# Substitutions in an antibody against a Helicobacter thioesterase

The target is a Helicobacter thioesterase: MEDNKEQTNIELMTCTALKSDLCGVILNHTEEEILTKFTPTKQMICDEDNLIHSGFIFNAANYAAMCLVNQPFSVTIGSEVEFLAPLEFEQEMHFVGVIKQSNNKKYEVRVIGNLLDIKIFEATFYIAIFDKQLFKLNFQE

The starting antibody Fv, numbered sequentially along each chain: VH: QVQLQESGPGLVKPSQTLSLTCTVSGYSISDGFNWNWIRQHPGKGLEWIGYIGVRGRTNYNPSLKSRVTISRDTSKNQFSLKLSSVTAADTAVYYCARIISVYSYWGQGTLVTVSS VL: DVVMTQSPLSLPVTLGQPASISCRSSQSLLYNNQNDNLEWFQQRPGQSPRLLIYGASNRLSGVPDRFSGSGSGTDFTLKISRVEAEDVGVYYCYQSLQPPFTFGQGTKLEIK

Co-folded model of the target and the binder:
Amino acid sequence: MEDNKEQTNIELMTCTALKSDLCGVILNHTEEEILTKFTPTKQMICDEDNLIHSGFIFNAANYAAMCLVNQPFSVTIGSEVEFLAPLEFEQEMHFVGVIKQSNNKKYEVRVIGNLLDIKIFEATFYIAIFDKQLFKLNFQE
Amino acid sequence: QVQLQESGPGLVKPSQTLSLTCTVSGYSISDGFNWNWIRQHPGKGLEWIGYIGVRGRTNYNPSLKSRVTISRDTSKNQFSLKLSSVTAADTAVYYCARIISVYSYWGQGTLVTVSS
Amino acid sequence: DVVMTQSPLSLPVTLGQPASISCRSSQSLLYNNQNDNLEWFQQRPGQSPRLLIYGASNRLSGVPDRFSGSGSGTDFTLKISRVEAEDVGVYYCYQSLQPPFTFGQGTKLEIK
Repeated sequence: MEDNKEQTNIELMTCTALKSDLCGVILNHTEEEILTKFTPTKQMICDEDNLIHSGFIFNAANYAAMCLVNQPFSVTIGSEVEFLAPLEFEQEMHFVGVIKQSNNKKYEVRVIGNLLDIKIFEATFYIAIFDKQLFKLNFQE
Repeated sequence: QVQLQESGPGLVKPSQTLSLTCTVSGYSISDGFNWNWIRQHPGKGLEWIGYIGVRGRTNYNPSLKSRVTISRDTSKNQFSLKLSSVTAADTAVYYCARIISVYSYWGQGTLVTVSS
Repeated sequence: DVVMTQSPLSLPVTLGQPASISCRSSQSLLYNNQNDNLEWFQQRPGQSPRLLIYGASNRLSGVPDRFSGSGSGTDFTLKISRVEAEDVGVYYCYQSLQPPFTFGQGTKLEIK
């Protein structure tokens, strides 16, 4: 009888269809914190100045938050975001996500985005948990 | 830049409690990561003792679990190790550390000797 | 527990010659088919450990390019292409995939 779960890896239960070149790679993941690496692609360049569109930075941060919560029927329902400095193509960001508060159906996740050791992004994500698939249509029944 | 510094008594008598504090600067321990204690016995390798996480949750090496307590004081940006009922086998250099993949910050280490 | 086994435990090397250190884990360190939770540390005499390689193969900024890491899953290697006098110390592999986090026994590199 195996009752001890201390030594098992955390299996992803959400965001499994997303690709690493869109959202990043998980470098470390525990029940309460996550570290991801985000490497921008050329398709994310905003203009000729090599700057990365902030929407992709937000996307990568939300990926970290959602994966940390790691629930199959979860949805980001709100966020508070500050873009503190720009990111250029070929620069990598690292996102640290931590659970600040949680209850049965909601998580508050803080995400800090770093370029090297410098914080260039910070956010809070509010993530709701549902018992079943949110968009399953059953009006015919 | 993140810096960690251990402090505490360097000499502890057998059966007493070893108590160390790590002071962190350049990063708030409330903002992320697991904050670790690691020790190195004389002439031997490194042994992970345990960590304390963002919301105060702890995880301890099973080999030490019955004797170890890790705690934190977020107002002082500190986390601490207590190891009870020490013996000469607990003589080691004790490190506090933040280790997660690309991020690796260690204190300079403090020797704790357990002797009568 | 994940057991980390290094070989050799003692590695005398002539200056300018290559060095290779093996690390084997008792179970796979690969997470999500993407990242090996395997780090290599260097501990010079009298100093704290210093990170060289993270995720099995990623050299940390500021680490000389003569250091390289390779391998995946359960078998990993640290290579030094040409050993210099400053490379003397003990090298540890480390896993952070699951608690208890564990180190290899260490490989003591010396100049002969």

All structures and changes in binding described here come from computation, not experiment.

## 1. Heavy F33M + heavy V102L + light N32K

This mutant is far less likely to bind, by the model. Heavy F33 rests against target V96 and makes a backbone hydrogen bond to target E33, heavy V102 meets target H94, and light N32 meets target L12. The mutant cannot be placed reliably, so the responsible substitution is unknown. The starting antibody remains the working design.

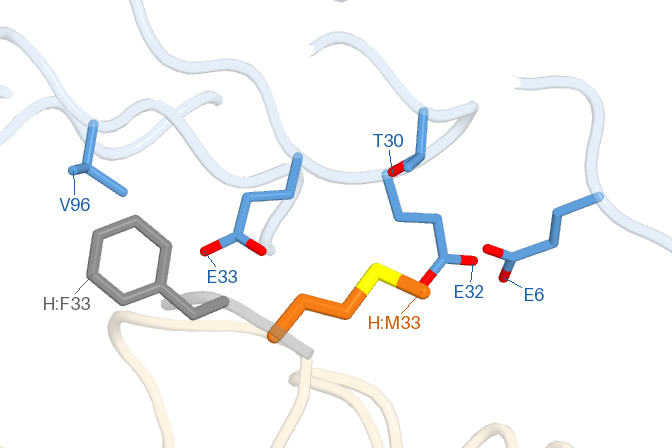
Heavy F33M near target E33 and V96, with the old side chain gray, the new one orange and target residues blue. Each close-up shows one of several predicted models, with close polar atoms joined by dashes; some don't hold up in repeat predictions, and the text doesn't count them.

## 2. Heavy G32H + heavy S101D

The pair ranks much worse. In CDR-H1, histidine replaces a glycine that hardly reaches the target, contacting target V96, V98, R110 and I112. In CDR-H3, the aspartate hydrogen-bonds to target H94. However, heavy I100 loses target N28, and heavy Y103 loses target L35 and H94. The new contacts may come at the cost of displacing CDR-H3.

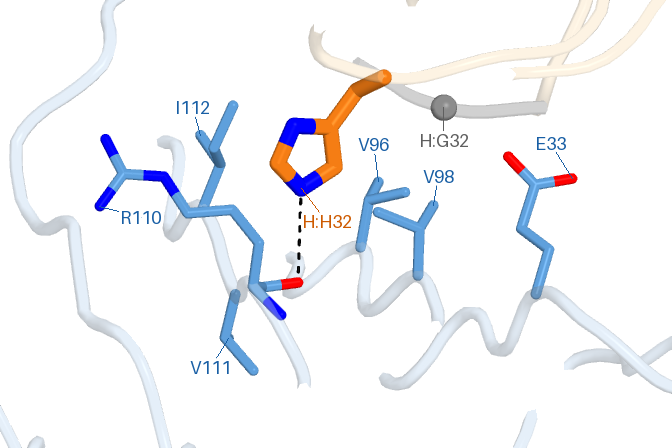
Heavy G32H with target V96, V98, R110 and I112.

## 3. Heavy D31L + heavy I100H + light N32W

Binding is predicted to weaken sharply, and no dependable complex emerges. Heavy D31 only skirts target R110, whereas heavy I100 lies against target N28 and L35. A polar histidine may suit that leucine poorly, although the lost charge or the bulky tryptophan near target L12 could also matter.

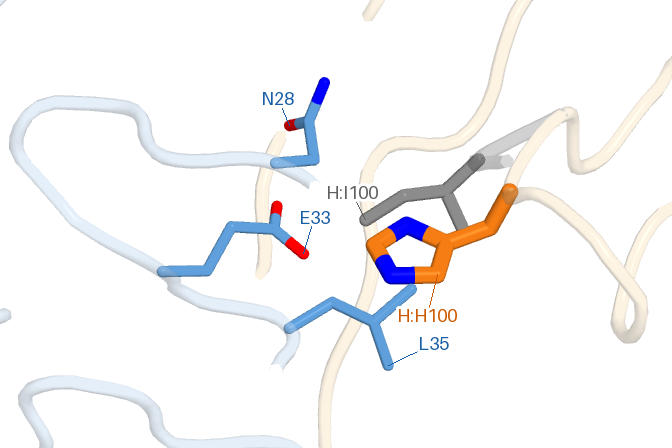
Heavy I100H, laid onto the earlier design's pose, with target N28, E33 and L35.

## 4. Heavy G32N + light Y31S

The modelled interaction gets much weaker, with no settled arrangement. Light Y31, in CDR-L1, touches target I10, I26 and H29, hydrogen-bonding to H29 and the I10 backbone. Serine keeps a hydroxyl but probably cannot span that distance. The heavy-chain glycine is also enlarged again, which confounds the result.

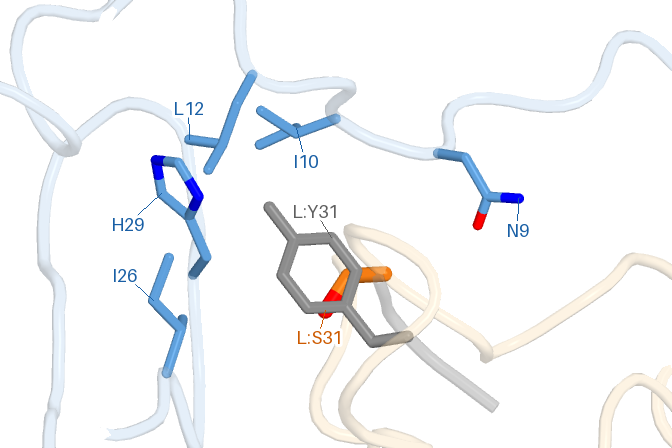
Light Y31S with target I10, I26 and H29.

## 5. Heavy D31L + heavy I100Y

This mutant ranks worse. The tyrosine keeps isoleucine's contacts with target N28 and L35 and adds a hydrogen bond to the target I34 backbone, but heavy Y105 loses its bond to target D117. The leucine remains peripheral. Removing an acid near target R110 may be unfavorable, though the contacts give no clear explanation.

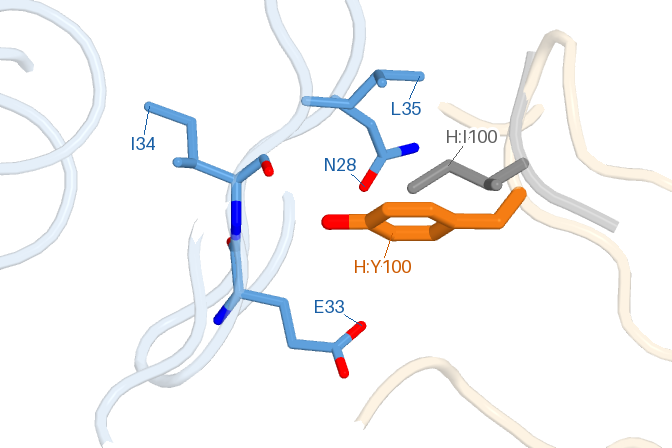
Heavy I100Y with target N28, I34 and L35.

## 6. Heavy F33K + heavy N34T + heavy R57Y

By the model, binding becomes far less likely, and the antibody's position is unresolved. Heavy F33 and N34 both make backbone hydrogen bonds to target E33, while heavy R57 forms salt bridges with target E31 and E32. Tyrosine cannot replace that charge pairing, and lysine is a doubtful partner for nonpolar target V96.

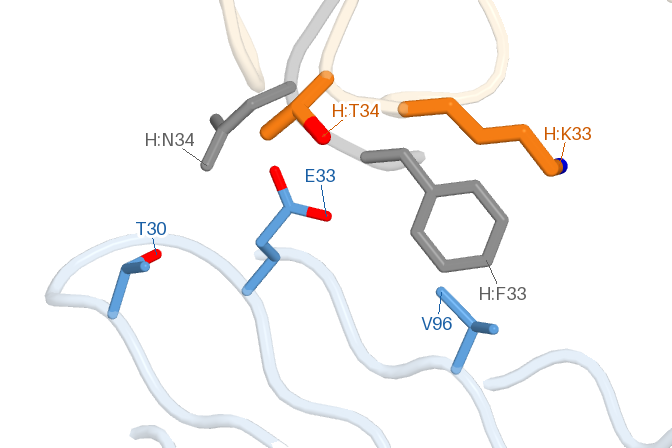
Heavy F33K + heavy N34T, laid onto the earlier design's pose, with target T30, E33 and V96.

## 7. Heavy G32W + heavy V54Y + light P99L

These substitutions rank far worse and yield no trustworthy complex. Heavy G32 and V54 both lie by target V98, so two large rings may overcrowd that strand. Light P99 has no persistent contact, but replacing a proline could reshape CDR-L3.

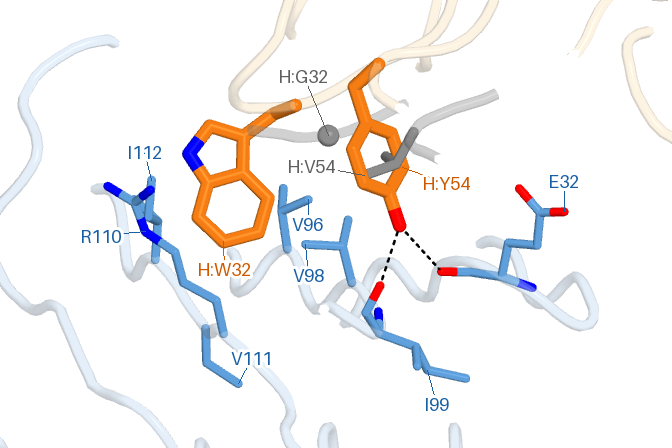
Heavy G32W + heavy V54Y with target V96, V98 and R110.

## 8. Heavy F33V + light N35T + light N58K

A large weakening of binding is predicted, and the mutant's placement is uncertain. Valine removes the ring beside target V96. Threonine may be too short to preserve the hydrogen bond from light N35 to the target L27 backbone, and lysine brings a like charge near target K37.

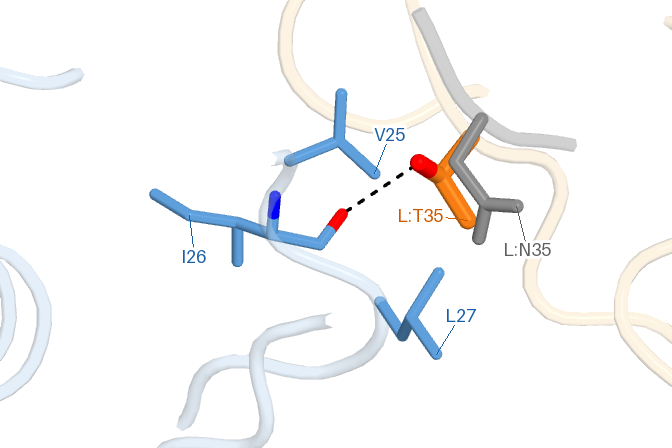
Light N35T with target V25, I26 and L27.

## 9. Heavy V102S + light N35M

Here the modelled interaction is much weaker, without a credible binding geometry. Serine offers target H94 less nonpolar surface than valine does, and methionine lacks the amide suited to the target L27 backbone. Either loss could contribute.

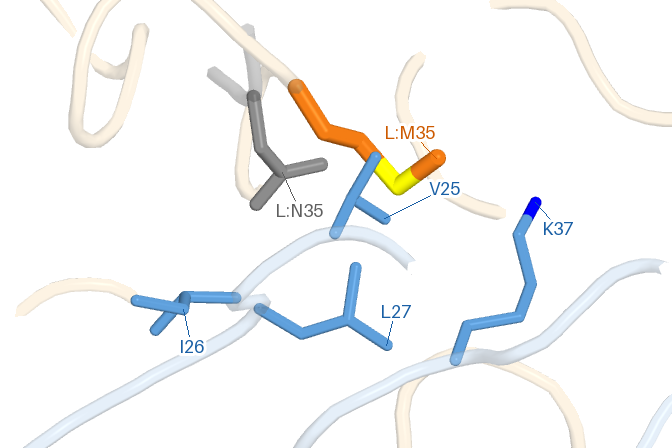
Light N35M with target V25, L27 and K37.

## 10. Heavy Y103R + light P99L

The mutant is much less likely to bind, by the model. Heavy Y103 covers target L35 and H94 and hydrogen-bonds to the target L116 backbone. A flexible, charged arginine may cover this patch poorly, but no reliable structure shows it, and the proline is also replaced.

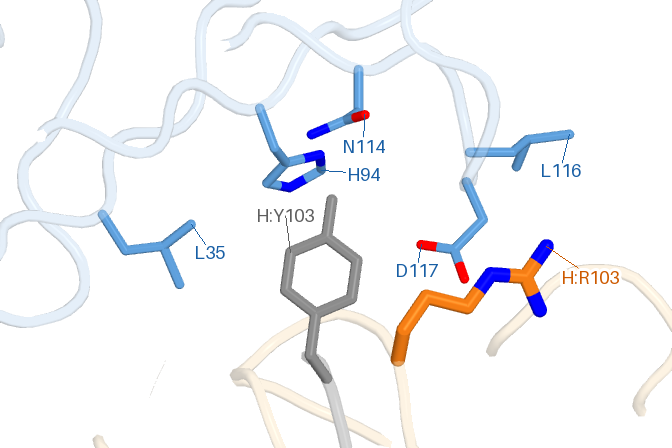
Heavy Y103R with target L35, H94 and L116.

## 11. Heavy Y103L + light Y31S + light Q98N

This combination ranks far worse and cannot be positioned with confidence. It removes two well-connected tyrosines at once, while shortening a glutamine that only grazes target T8 and N9. Leucine is hydrophobic but lacks the flat face that heavy Y103 presents to target H94.

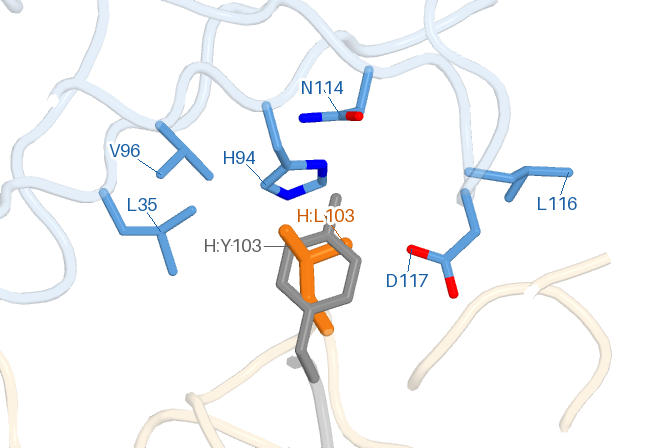
Heavy Y103L with target L35, H94 and V96.

## 12. Heavy V102I + light S96V

Binding is predicted to strengthen, and this mutant becomes the working design. Isoleucine maintains the contact with target H94 and keeps valine's beta branching, unlike the leucine and serine tried earlier. Light V96 loses the backbone hydrogen bond to target N28, and heavy Y105 loses its bond to target D117.

In exchange, heavy N34 hydrogen-bonds to target T30, heavy I100 reaches target E33, and light Q98 meets target T8. This suggests a resettling of the interface, which cannot be credited to either substitution alone.

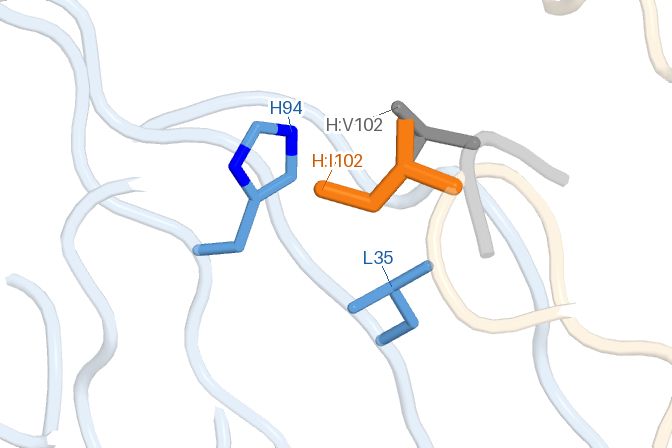
Heavy V102I with target L35 and H94.

## 13. Heavy Y51L + heavy S101L

Against the new working design, the pair ranks much worse and gives no convincing complex. Heavy Y51 only brushes target T30, and heavy S101 is similarly marginal at target L27 and L35, so lost contacts explain little. As both aspartate and leucine at heavy 101 accompany large declines, space there may be limited.

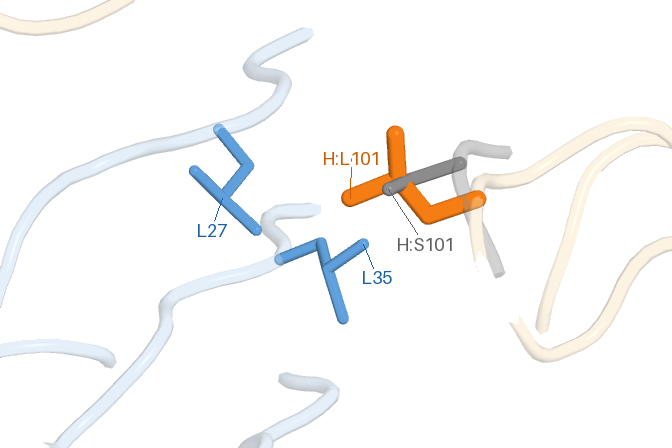
Heavy S101L with target L27 and L35.

## 14. Heavy I100K + heavy Y103W

The modelled interaction weakens greatly, leaving the binding geometry unresolved. Lysine could in principle pair with target E33, but it also puts a charge beside target L35. Tryptophan may be too large for the site that heavy Y103 now occupies among target L35, H94, V96 and N114.

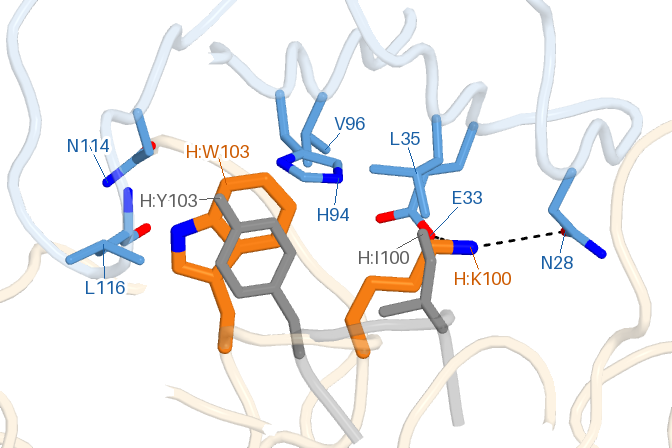
Heavy I100K + heavy Y103W with target E33, L35, H94 and V96.

## 15. Heavy W35S + heavy Y103F

By the model, this mutant is more likely to bind, and both substitutions enter the working design. Phenylalanine retains contact with target L35, H94, V96 and N114 while giving up the hydrogen bond to target L116. Considered alongside arginine, leucine and tryptophan, this suggests that the six-membered ring matters more than its hydroxyl.

Heavy 35 has no lasting target contact in either form, so any effect is probably indirect. Nearby, heavy D31 gains a salt bridge to target K100, and heavy N34 engages target E33 more fully as heavy F33 releases it.

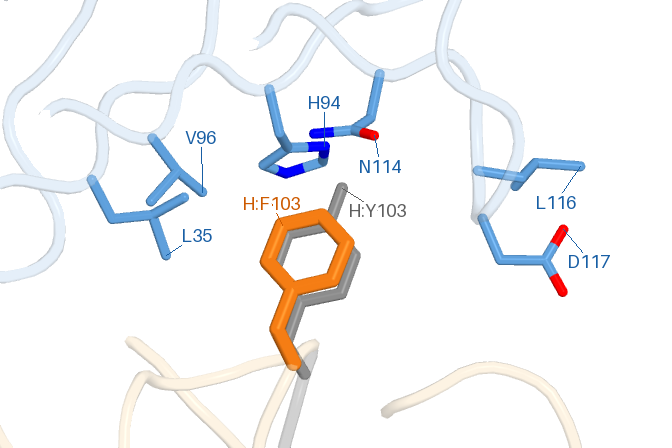
Heavy Y103F with target L35, H94, V96 and N114.

## 16. Heavy F33Y + heavy N59K + light L97R

The mutant ranks better, and all three substitutions are carried forward. Tyrosine preserves an aromatic contact with target V96. Heavy N59 hydrogen-bonds to target Q7; its lysine replacement bonds to that residue's backbone and adds a salt bridge to target E31. At light 97, arginine trades leucine's contact with target N9 for a salt bridge to target E11.

Heavy D31 also pairs with target R110, and light P99 shifts from target Q7 to T8. Charge complementarity plausibly explains the gain, although no substitution is isolated.

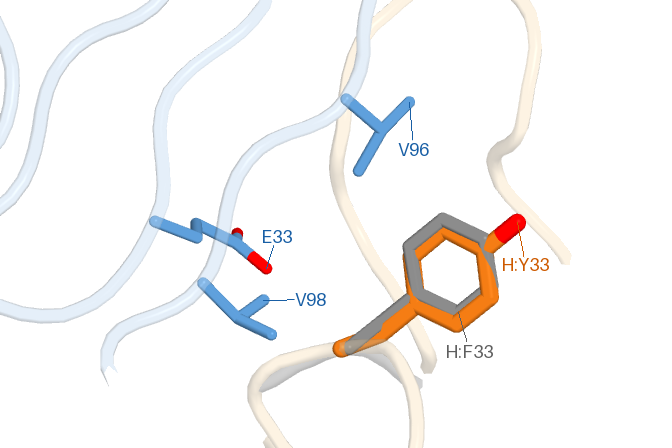
Heavy F33Y with target E33, V96 and V98.

## What the target wants from a binder

The best design combines mutants 12, 15 and 16, ranks far better than the start and has a confidently predicted interface: VH: QVQLQESGPGLVKPSQTLSLTCTVSGYSISDGYNSNWIRQHPGKGLEWIGYIGVRGRTKYNPSLKSRVTISRDTSKNQFSLKLSSVTAADTAVYYCARIISIFSYWGQGTLVTVSS VL: DVVMTQSPLSLPVTLGQPASISCRSSQSLLYNNQNDNLEWFQQRPGQSPRLLIYGASNRLSGVPDRFSGSGSGTDFTLKISRVEAEDVGVYYCYQVRQPPFTFGQGTKLEIK

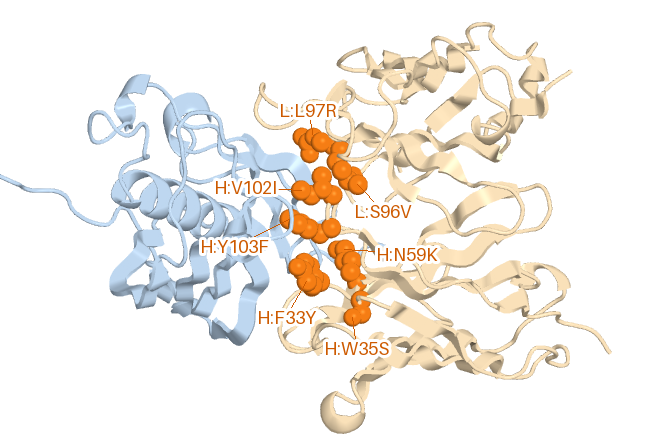
The final complex, with the target pale blue, the antibody pale orange and side chains that differ from the start as orange spheres.

The predictions favor closely fitted hydrophobic side chains against the target strands carrying L35, H94, V96 and V98. These are isoleucine at heavy 100 and 102, valine at heavy 54, and a six-membered aromatic ring at heavy 33 and 103. Light Y31 and N35 cover the neighboring target stretch from V25 to H29, and heavy N34 hydrogen-bonds to target T30 and E33.

Around this core, they favor complementary charges: heavy R55, heavy K59 and light R97 facing target loop glutamates E32, E31 and E11, respectively, and heavy D31 facing target K100 and R110.

They disfavor mutants that enlarge heavy G32 or S101, put charge into the hydrophobic core, remove its rings, or replace light Y31 or N35. Because every mutant combines substitutions, these preferences at individual positions remain inferences.